The binder covered a surface of the bacterial transcription regulator TrmB N-terminal domain-containing protein where a long helix lies beside several β-strands. Nonpolar side chains from both helix and strands lined this site, interspersed with charged and polar ones.

Target sequence: MESNAFTGRLMEFGLTRQEAGIYECLLCEGKITGYEVAKLLGISRSNAYGSLASMTEKGAAYLVEEGTTKKYIPVPLEEFCKNCIRRLEETKGWLSANKPSEKSHAEGYVTIEGSKNILDMVRNLLSKVEQRAYITCTRNCLLLFLNEIELLIKAGKKVVIITDQAVRYINAKIYIGGPREMEIGIITDSKYVMTGEYGEGSMNTCLYSGQKNFVELYKRMLANEIKLLAIQEEREDQQFRIERL

The starting design, a 75-residue minibinder: SMRRLRELLRRIAEIDDPEESARLQREFVFAMIRAAMRAQRRQRRDGSGEFDDLWALLNSINDDDFGDSELKDRI

In silico complex, binder last:
């Protein structure tokens, strides 16, 4: 049975490839027997009923007994997804409360590779901001985490952005004049820095650290750039005012 | 390489122009990042000491070579 985009995403919710195909079949056909599933999908009856039993245990199908006949209906997609997410949240809660004692860990440098992992780290860093964040990235990159930025601003936290194009829908201080190329840089609460390259065609590799020397180096570079951008803004504002007179 | 990183630091120490200094500092930070990535990959394979060399270089940085300290303190 070949996967498509729909069944592929269902597998992320814990269904096997065969189970995802059967679930899609149930959505289209409604209440049917495992025999009918087997016929529609060209699989053995044994595989069909085995998969339907597993799906029922996973909460993807309901068993409906009509006399001696076993029929199955799909759990509605919204409900199946919602129930899975709820169980994962509950499991996360239990794991957090029962985790083993952690050893202390030394400061270090973390390499973050891959666009998905970098975006996850950006969102994690922004979610932990207590006071302030300085963000350097392209406008296209900035759009990927606007929600996280808006939450910070709504919570009264300081957000400063350095980007390459004007952005009208963010109520924060914005400097136009970097990043260069595919640069991304984030410093939060003067403590943690992630910087590197992010975007299609880039290395998609970042370095993350809270090491004091690294943080200080980044802060000095950033301070110099902001000073230059602020001076440039003042010159342009003065020139614009003179020309309007 | 470590040679390029040391050369960038030397040029940064000599530069009085704020715009050129900012450009060189950005170039240095990116070069450091790339060096750290390579060092981490080698450490995974054979435990090379390149990361220790990067640390020694970072610790050799003179604060006066980098940026406006008042604005830095606010970041």
């Amino acid at each position: 049975m070949e996967s498509n985009a729909f069944t592929g995403r269902l597998m992320e919710f814990g269904l096997t490839r065969q189970e995802a195909g059967i679930y899609e079949c149930l959505l289209c056909e409604g209440k049917i027997t495992g025999y009918e599933v087997a016929k529609l999908l060209g699989i053995s009856r044994s595989n069909a009923y085995g998969s339907l039993a597993s799906m029922t245990e996973k909460g993807a199908a309901y068993l409906v007994e009509e006399g001696t006949t076993k029929k199955y209906i799909p759990v509605p997609l919204e409900e199946f997804c919602k129930n899975c997410i709820r169980r994962l949240e509950e499991t996360k809660g239990w794991l957090s409360a029962n985790k083993p004692s952690e050893k202390s860990h030394a400061e270090g440098y973390v390499t973050i590779e891959g666009s998905k992992n970098i975006l996850d780290m950006v969102r994690n860093l922004l979610s932990k901001v207590e006071q302030r964040a300085y963000i350097t990235c392209t406008r296209n990159c900035l759009l990927l985490f606007l929600n996280e930025i808006e939450l910070l601003i709504k919570a009264g936290k300081k957000v400063v952005i350095i980007t390459d194009q004007a952005v009208r829908y963010i109520n924060a201080k914005i400097y136009i004049g970097g990043p260069r190329e595919m640069e991304i840089g984030i410093i939060t609460d003067s403590k943690y820095v992630m910087t590197g390259e992010y975007g299609e065609g880039s290395m998609n590799t970042c370095l993350y650290s809270g090491q004091k020397n690294f943080v200080e180096l980044y802060k000095r570079m950033l301070a110099n750039e902001i000073k230059l951008l602020a001076i440039q803004e003042e010159r342009e504002d003065q020139q614009f005012r003179i020309e309007r007179l | 390489s470590m040679r390029r990183l040391r050369e960038l630091l030397r040029r940064i120490a000599e530069i009085d122009d704020p715009e050129e200094s900012a450009r060189l500092q950005r170039e240095f930070v990116f070069a450091m990042i790339r060096a750290a990535m390579r060092a981490q990959r080698r450490q995974r394979r054979d435990g090379s000491g390149e990361f220790d060399d990067l640390w020694a270089l970072l610790n050799s940085i003179n604060d006066d070579d980098f940026g406006d300290s008042e604005l830095k303190d606010r970041i």

The binder's second helix ran across the target's helix and strands, while its third helix, a loop, its fourth helix and its tail completed the interface. All structures and binding outcomes here are computed predictions, with no experimental measurements behind them. Each variant was made from, and compared with, the best design so far, called the incumbent. Mutations always refer to the binder.

## Variant 1: F66L

As for F66L, the binder ended up with about the same predicted binding as before. The loop phenylalanine had rested against target R220, and leucine kept that contact while adding a backbone hydrogen bond to it. A smaller nonpolar side chain seemed adequate here but offered no advantage, so the starting design remained the incumbent.

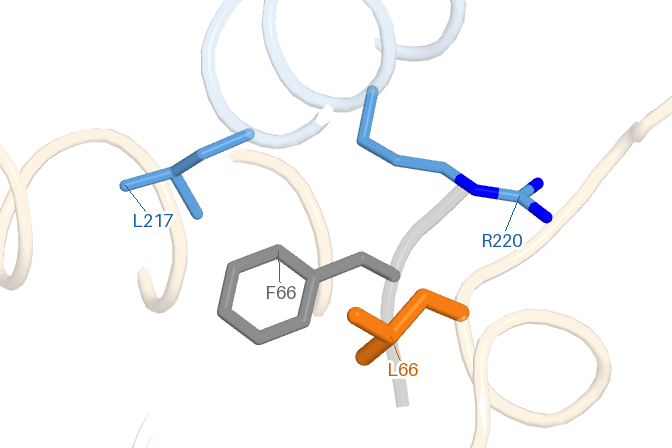
Binder mutation F66L, with the old side chain in gray, the new one in orange, and target L217 and R220 in blue. Dashes in these pictures mark polar contacts in a single prediction; the text counts only contacts that most of the models share.

## Variant 2: D63F

Carrying D63F, the binder was now predicted to bind the target far more readily. The loop aspartate had formed a salt bridge with target R220. Phenylalanine gave that up and lay against N213, E216, L217 and R220 on the target helix. Nearby, binder L58 gained contacts with target N213 and F214, and binder N59 hydrogen-bonded to target Q211.

Even charged residues have nonpolar stems, and covering these along with a leucine was plausibly worth more than a salt bridge competing with water. D63F was carried forward.

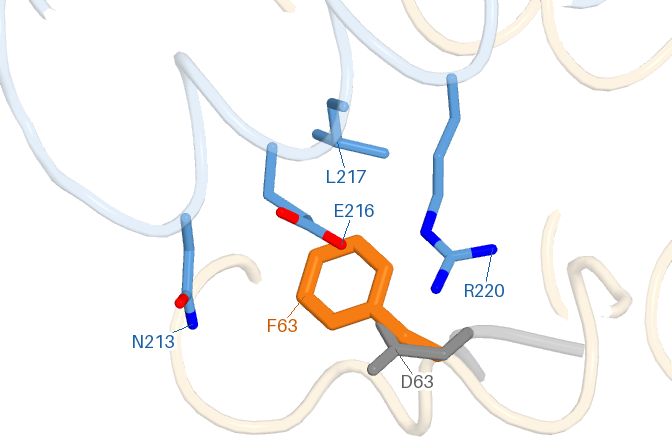
Binder mutation D63F beside target N213, E216, L217 and R220.

## Variant 3: F66L and K72Y

The F66L and K72Y double mutant was expected to bind far less avidly than the incumbent. Binder F66 had by now been touching target L217 as well as R220, but leucine reached only R220. In the fourth helix, tyrosine kept the lysine's contacts with target E216, K219 and R220 but could not make its salt bridge to E216.

Either loss might have mattered, and this variant could not separate them. The pair was dropped.

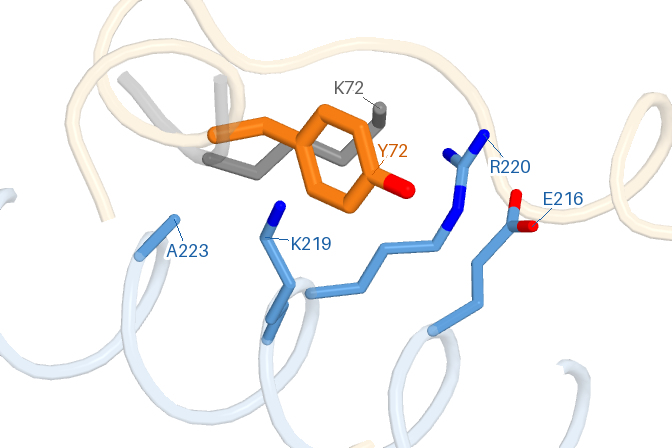
Binder mutation K72Y with target E216, K219, R220 and A223.

## Variant 4: I75N

With I75N, the modelled binder bound the target less avidly. The terminal isoleucine had nestled among target Y134, I187, K219, L222 and A223, with a backbone hydrogen bond to R132. Asparagine held no lasting contact, and binder L58 lost its hydrogen bond to target N213, although the binder's loop gained others.

A polar amide is a poor match for such a largely nonpolar patch, but with contacts changing elsewhere too, the decline could not be assigned to the tail alone. I75 stayed.

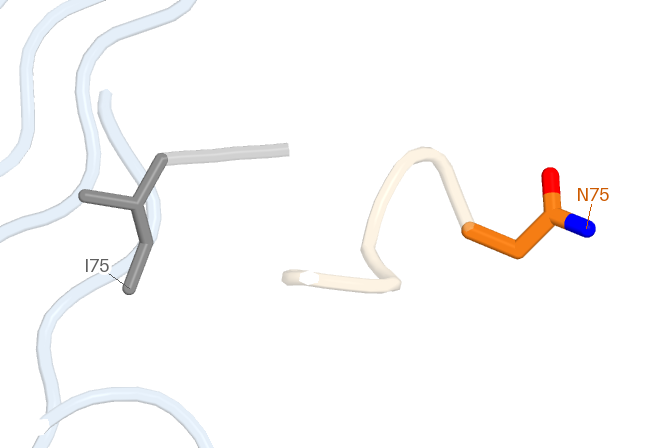
Binder mutation I75N, with the old binder laid onto the new pose and no target residue near enough to draw.

## Variant 5: A36L

In the A36L variant, the computed interaction with the target was strengthened. Alanine, on the second helix, had touched target Y109 and L207, whereas leucine reached F214 on the target helix. Binder V29 and M32 also picked up contacts with target R220 and L217, respectively, while binder R26 lost a salt bridge to target E183.

The larger hydrocarbon side chain probably filled this hydrophobic region better than a methyl group could. A36L joined D63F in the incumbent.

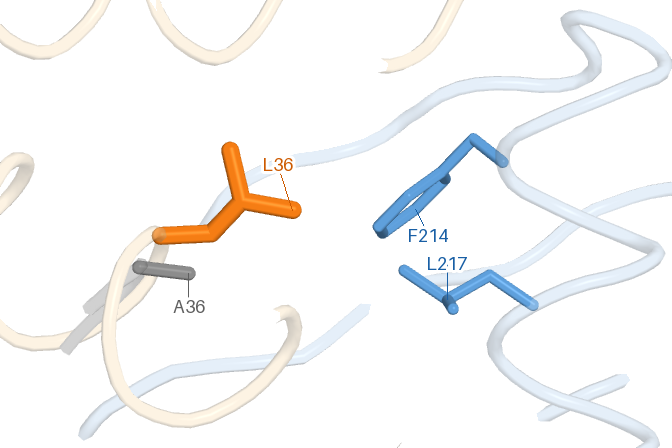
Binder mutation A36L near target F214 and L217, with the old binder laid onto the new pose.

## Variant 6: F63G

The short version for F63G: much worse predicted binding. Glycine kept none of the ring's contacts with target N213, E216, L217 and R220. Removing the side chain presumably left that stretch of helix uncovered, and glycine's flexibility may also have made the loop harder to hold in place. F63 was retained.

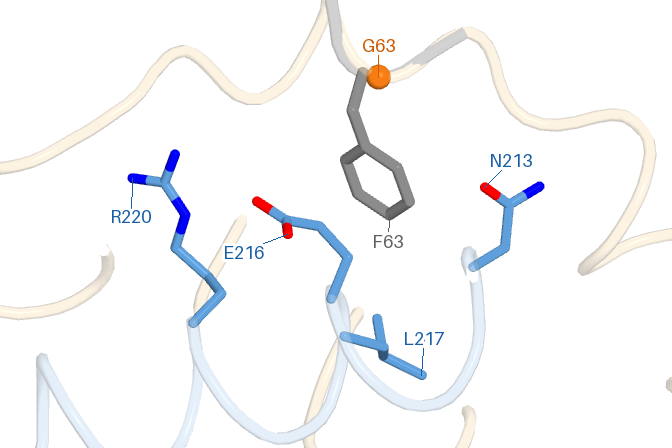
Binder mutation F63G beside target N213, E216, L217 and R220.

## Variant 7: W55N and I75Y

As for W55N with I75Y, predicted binding ended up about where it had been. On the third helix, tryptophan had leaned on target Y109, S209, Q211 and F214; asparagine only grazed Y109. At the tail, tyrosine left the isoleucine's patch and merely brushed target K158 and K173.

The binder shifted, bringing its E19 against target L228 and its Q25 into a hydrogen bond with target N224. Those gains may have offset the losses, though the contacts did not clearly explain the tie. Neither mutation was kept.

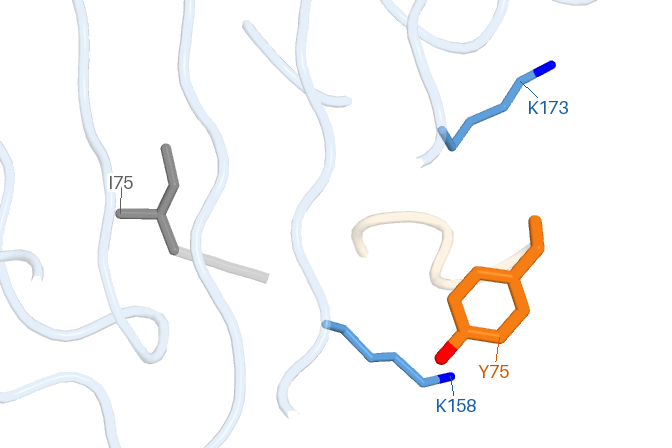
Binder mutation I75Y near target K158 and K173, with the old binder laid onto the new pose.

## Variant 8: S69Q

Bearing S69Q, the binder was predicted to bind the target as before. Serine, in the fourth helix, had only skimmed target K227, and the longer glutamine formed a hydrogen bond with target N224. Such bonds often bring little net gain, because both partners must give up bonds to water. The incumbent stood.

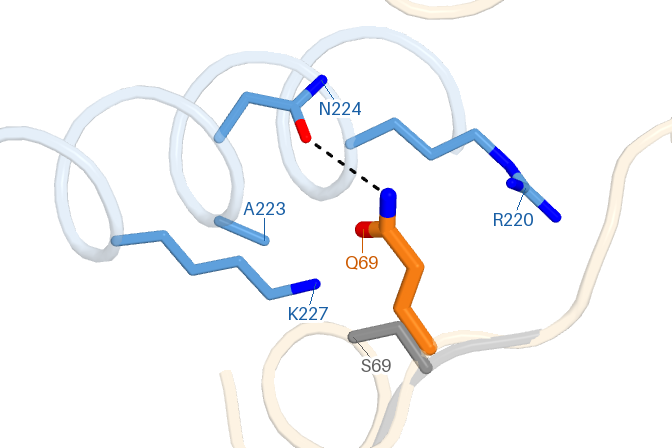
Binder mutation S69Q with target R220, A223, N224 and K227.

## Variant 9: R74H

The R74H mutant was expected to bind much as the incumbent did. Histidine removed a positive charge in the fourth helix that had sat close to target K158, and it preserved the backbone hydrogen bond to target R132. A bond made through the backbone can survive a change of side chain, which may explain the tolerance. R74 remained.

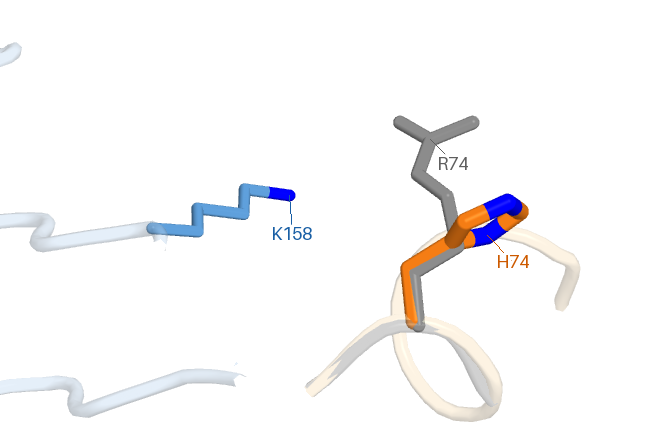
Binder mutation R74H beside target K158.

## Variant 10: I75E

With I75E, the prediction was that the binder would hold the target about as before. Glutamate lost the isoleucine's nonpolar contacts and its hydrogen bond to target R132. The fourth helix found other partners, however: binder E70 formed a salt bridge with target K227, and binder L71 moved from target I226 and K227 to K219 and L222.

L71 thus took over part of the vacated patch, a possible reason why glutamate was tolerated where asparagine had not been. The mutation was not adopted.

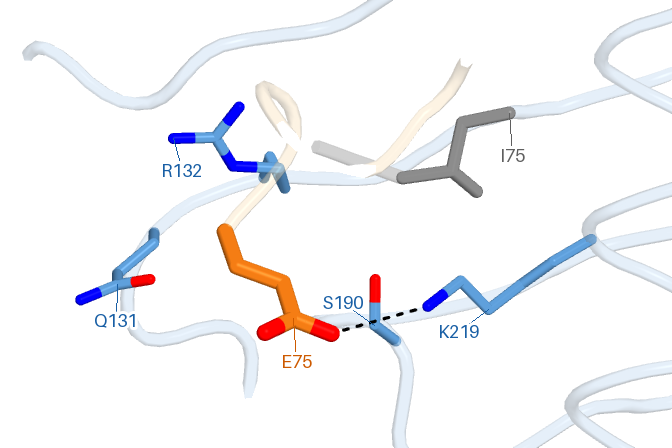
Binder mutation I75E with target Q131, R132, S190 and K219, the old binder laid onto the new pose.

## Variant 11: L36K

In the L36K variant, the modelled interaction was weakened. Lysine touched target L207 in place of F214, and the binder shifted. Its V29 and I33 lost contact with target R220 and L217, respectively, while its E19 gained a salt bridge to target R235.

Placing a charge among hydrophobic side chains means stripping away water with little in return, which was the likely penalty here. Leucine was kept.

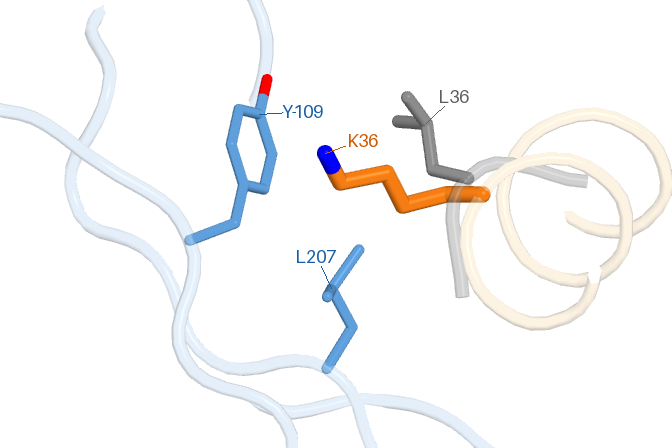
Binder mutation L36K near target Y109 and L207, with the old binder laid onto the new pose.

## Variant 12: R44T

The short version for R44T: likely no change in computed binding. Arginine, on the second helix, had made a salt bridge with target E113. Threonine sat against the same glutamate and hydrogen-bonded to it, while binder R41 and R45 gained contacts with target E197 and M203, respectively. One polar arrangement apparently substituted for another, and the incumbent was unchanged.

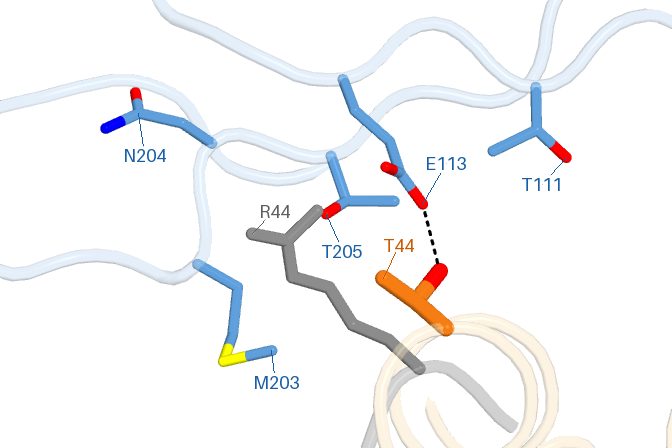
Binder mutation R44T among target T111, E113, M203, N204 and T205.

## Variant 13: R34Y

As for R34Y, the binder ended up binding about equally well in the prediction. This second-helix arginine had paired with target E183 but also lay near the positive target R180. Tyrosine made no persistent contact. Losing an attraction and a repulsion together may have left the balance even, and R34 stayed.

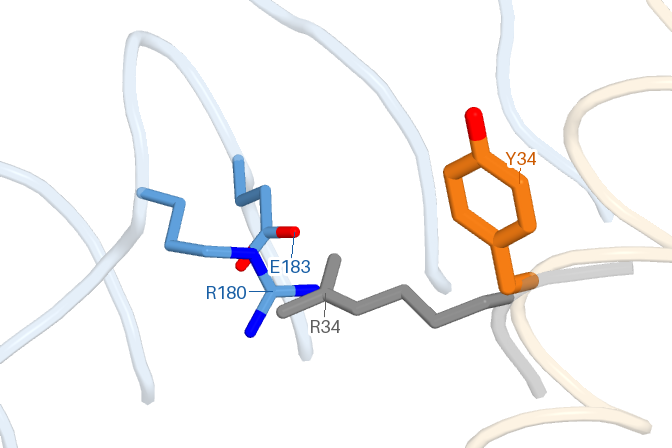
Binder mutation R34Y with target R180 and E183.

## Variant 14: I33V and W55K

Given I33V and W55K, the binder was now predicted to bind the target more readily. On the second helix, isoleucine had contacted target L217, Y218 and M221; the smaller valine instead met T195 and L207 on the strands, along with F214. On the third helix, lysine retained only target Y109 from the tryptophan's broad footprint. The pose shifted, bringing binder E19 to target L228 and binder Q25 to target M221 and N224.

Reduced bulk may have let the helices settle more favorably, but neither mutation was tested alone, so neither could take the credit. Both were carried forward.

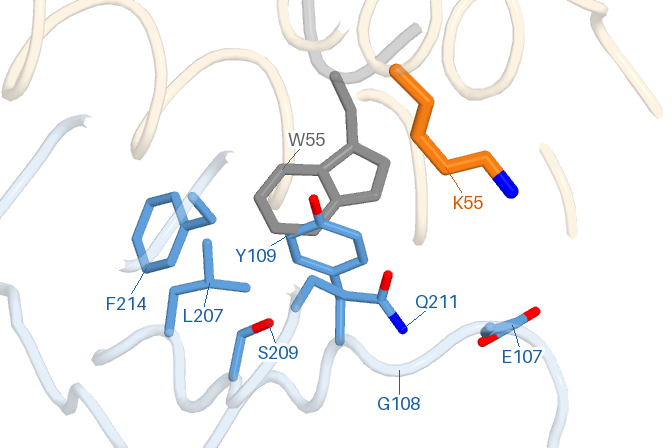
Binder mutation W55K with surrounding target residues including Y109, L207, S209, Q211 and F214.

## Variant 15: V33A

The V33A mutant was expected to bind about as avidly as the incumbent. Alanine kept the valine's contact with target L207 but no longer reached T195 or F214. Binder L36 regained contact with target F214, so a neighbor on the same helix face may have covered for the missing bulk. V33 was retained.

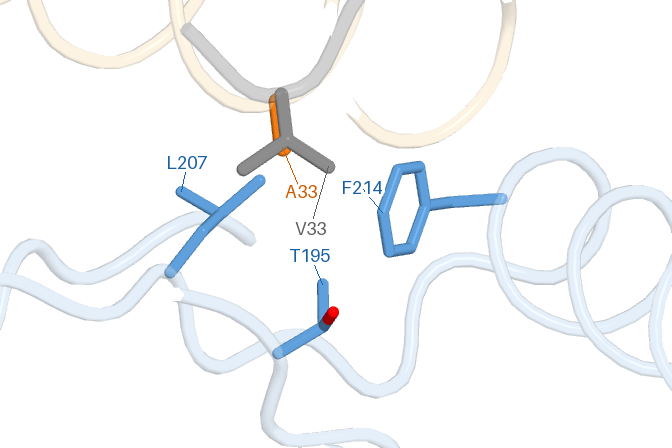
Binder mutation V33A beside target T195, L207 and F214.

## Variant 16: F63K

With F63K, the modelled binder held the target much as before. Lysine lost the ring's contact with target L217 but still lay along N213, E216 and R220, and it added a hydrogen bond to N213. Binder I61 picked up target L217, and binder D64 and D68 formed salt bridges with target R220.

Unlike aspartate or glycine, lysine has a long hydrocarbon stem, suggesting that reach along the helix mattered more than aromaticity. The incumbent kept F63.

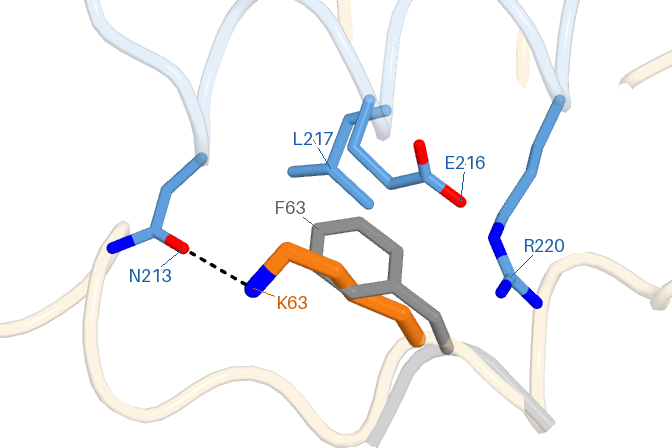
Binder mutation F63K beside target N213, E216, L217 and R220.

## Variant 17: K72Y

In the K72Y variant, the predicted interaction was preserved. Tyrosine again rested against target E216, K219 and R220 without the lysine's salt bridge, which therefore seemed dispensable here. The mutation was not kept.

F66L and K72Y had now each been tolerated alone, despite their large joint penalty. The two positions may have backed each other up, but the comparisons used different incumbents, leaving that uncertain.

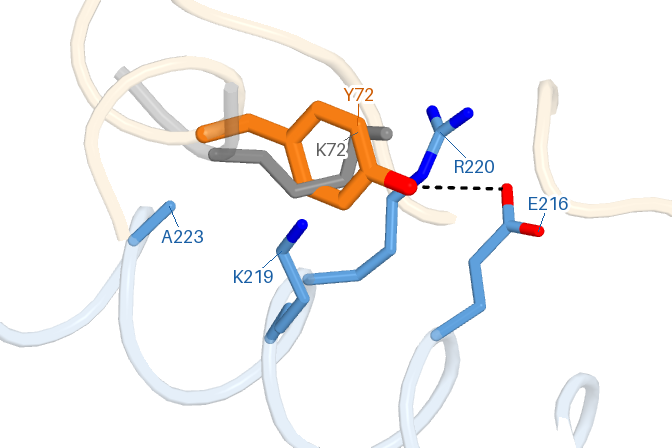
Binder mutation K72Y with target E216, K219, R220 and A223.

## The best design and what the target favored

The best design was variant 14, carrying I33V, A36L, W55K and D63F. Its predicted binding was far better than the start's, and its interface was modelled with confidence.

Final sequence: SMRRLRELLRRIAEIDDPEESARLQREFVFAMVRALMRAQRRQRRDGSGEFDDLKALLNSINFDDFGDSELKDRI

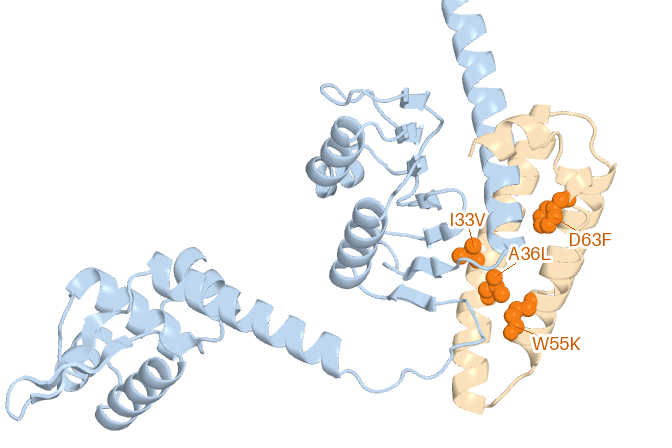
The whole final complex, with the target in pale blue, the binder in pale orange, and side chains that differ from the start as orange spheres.

The predictions favored a nonpolar binder face, built from F28, V29, V33, L36, M37 and L58, over target L207, F214, L217 and M221. Position 36 did best with leucine, ahead of small alanine or charged lysine. Position 33 accepted valine or alanine alongside K55, so long as the two positions were read together. Binder Q25, R26, Q40 and N59 supplied polar contacts around this face, though they were never varied.

In the binder's loop, position 63 called for a side chain long enough to lie along target N213, E216 and R220, with phenylalanine or, in the final setting, lysine serving. Binder positions 34, 44, 69 and 74 tolerated the substitutions tried without benefit, and isoleucine was the only residue tried at 75 that occupied the patch around target Y134 and L222. The changes the predictions argued against were glycine or aspartate at 63, lysine at 36, asparagine at 75, and F66L combined with K72Y.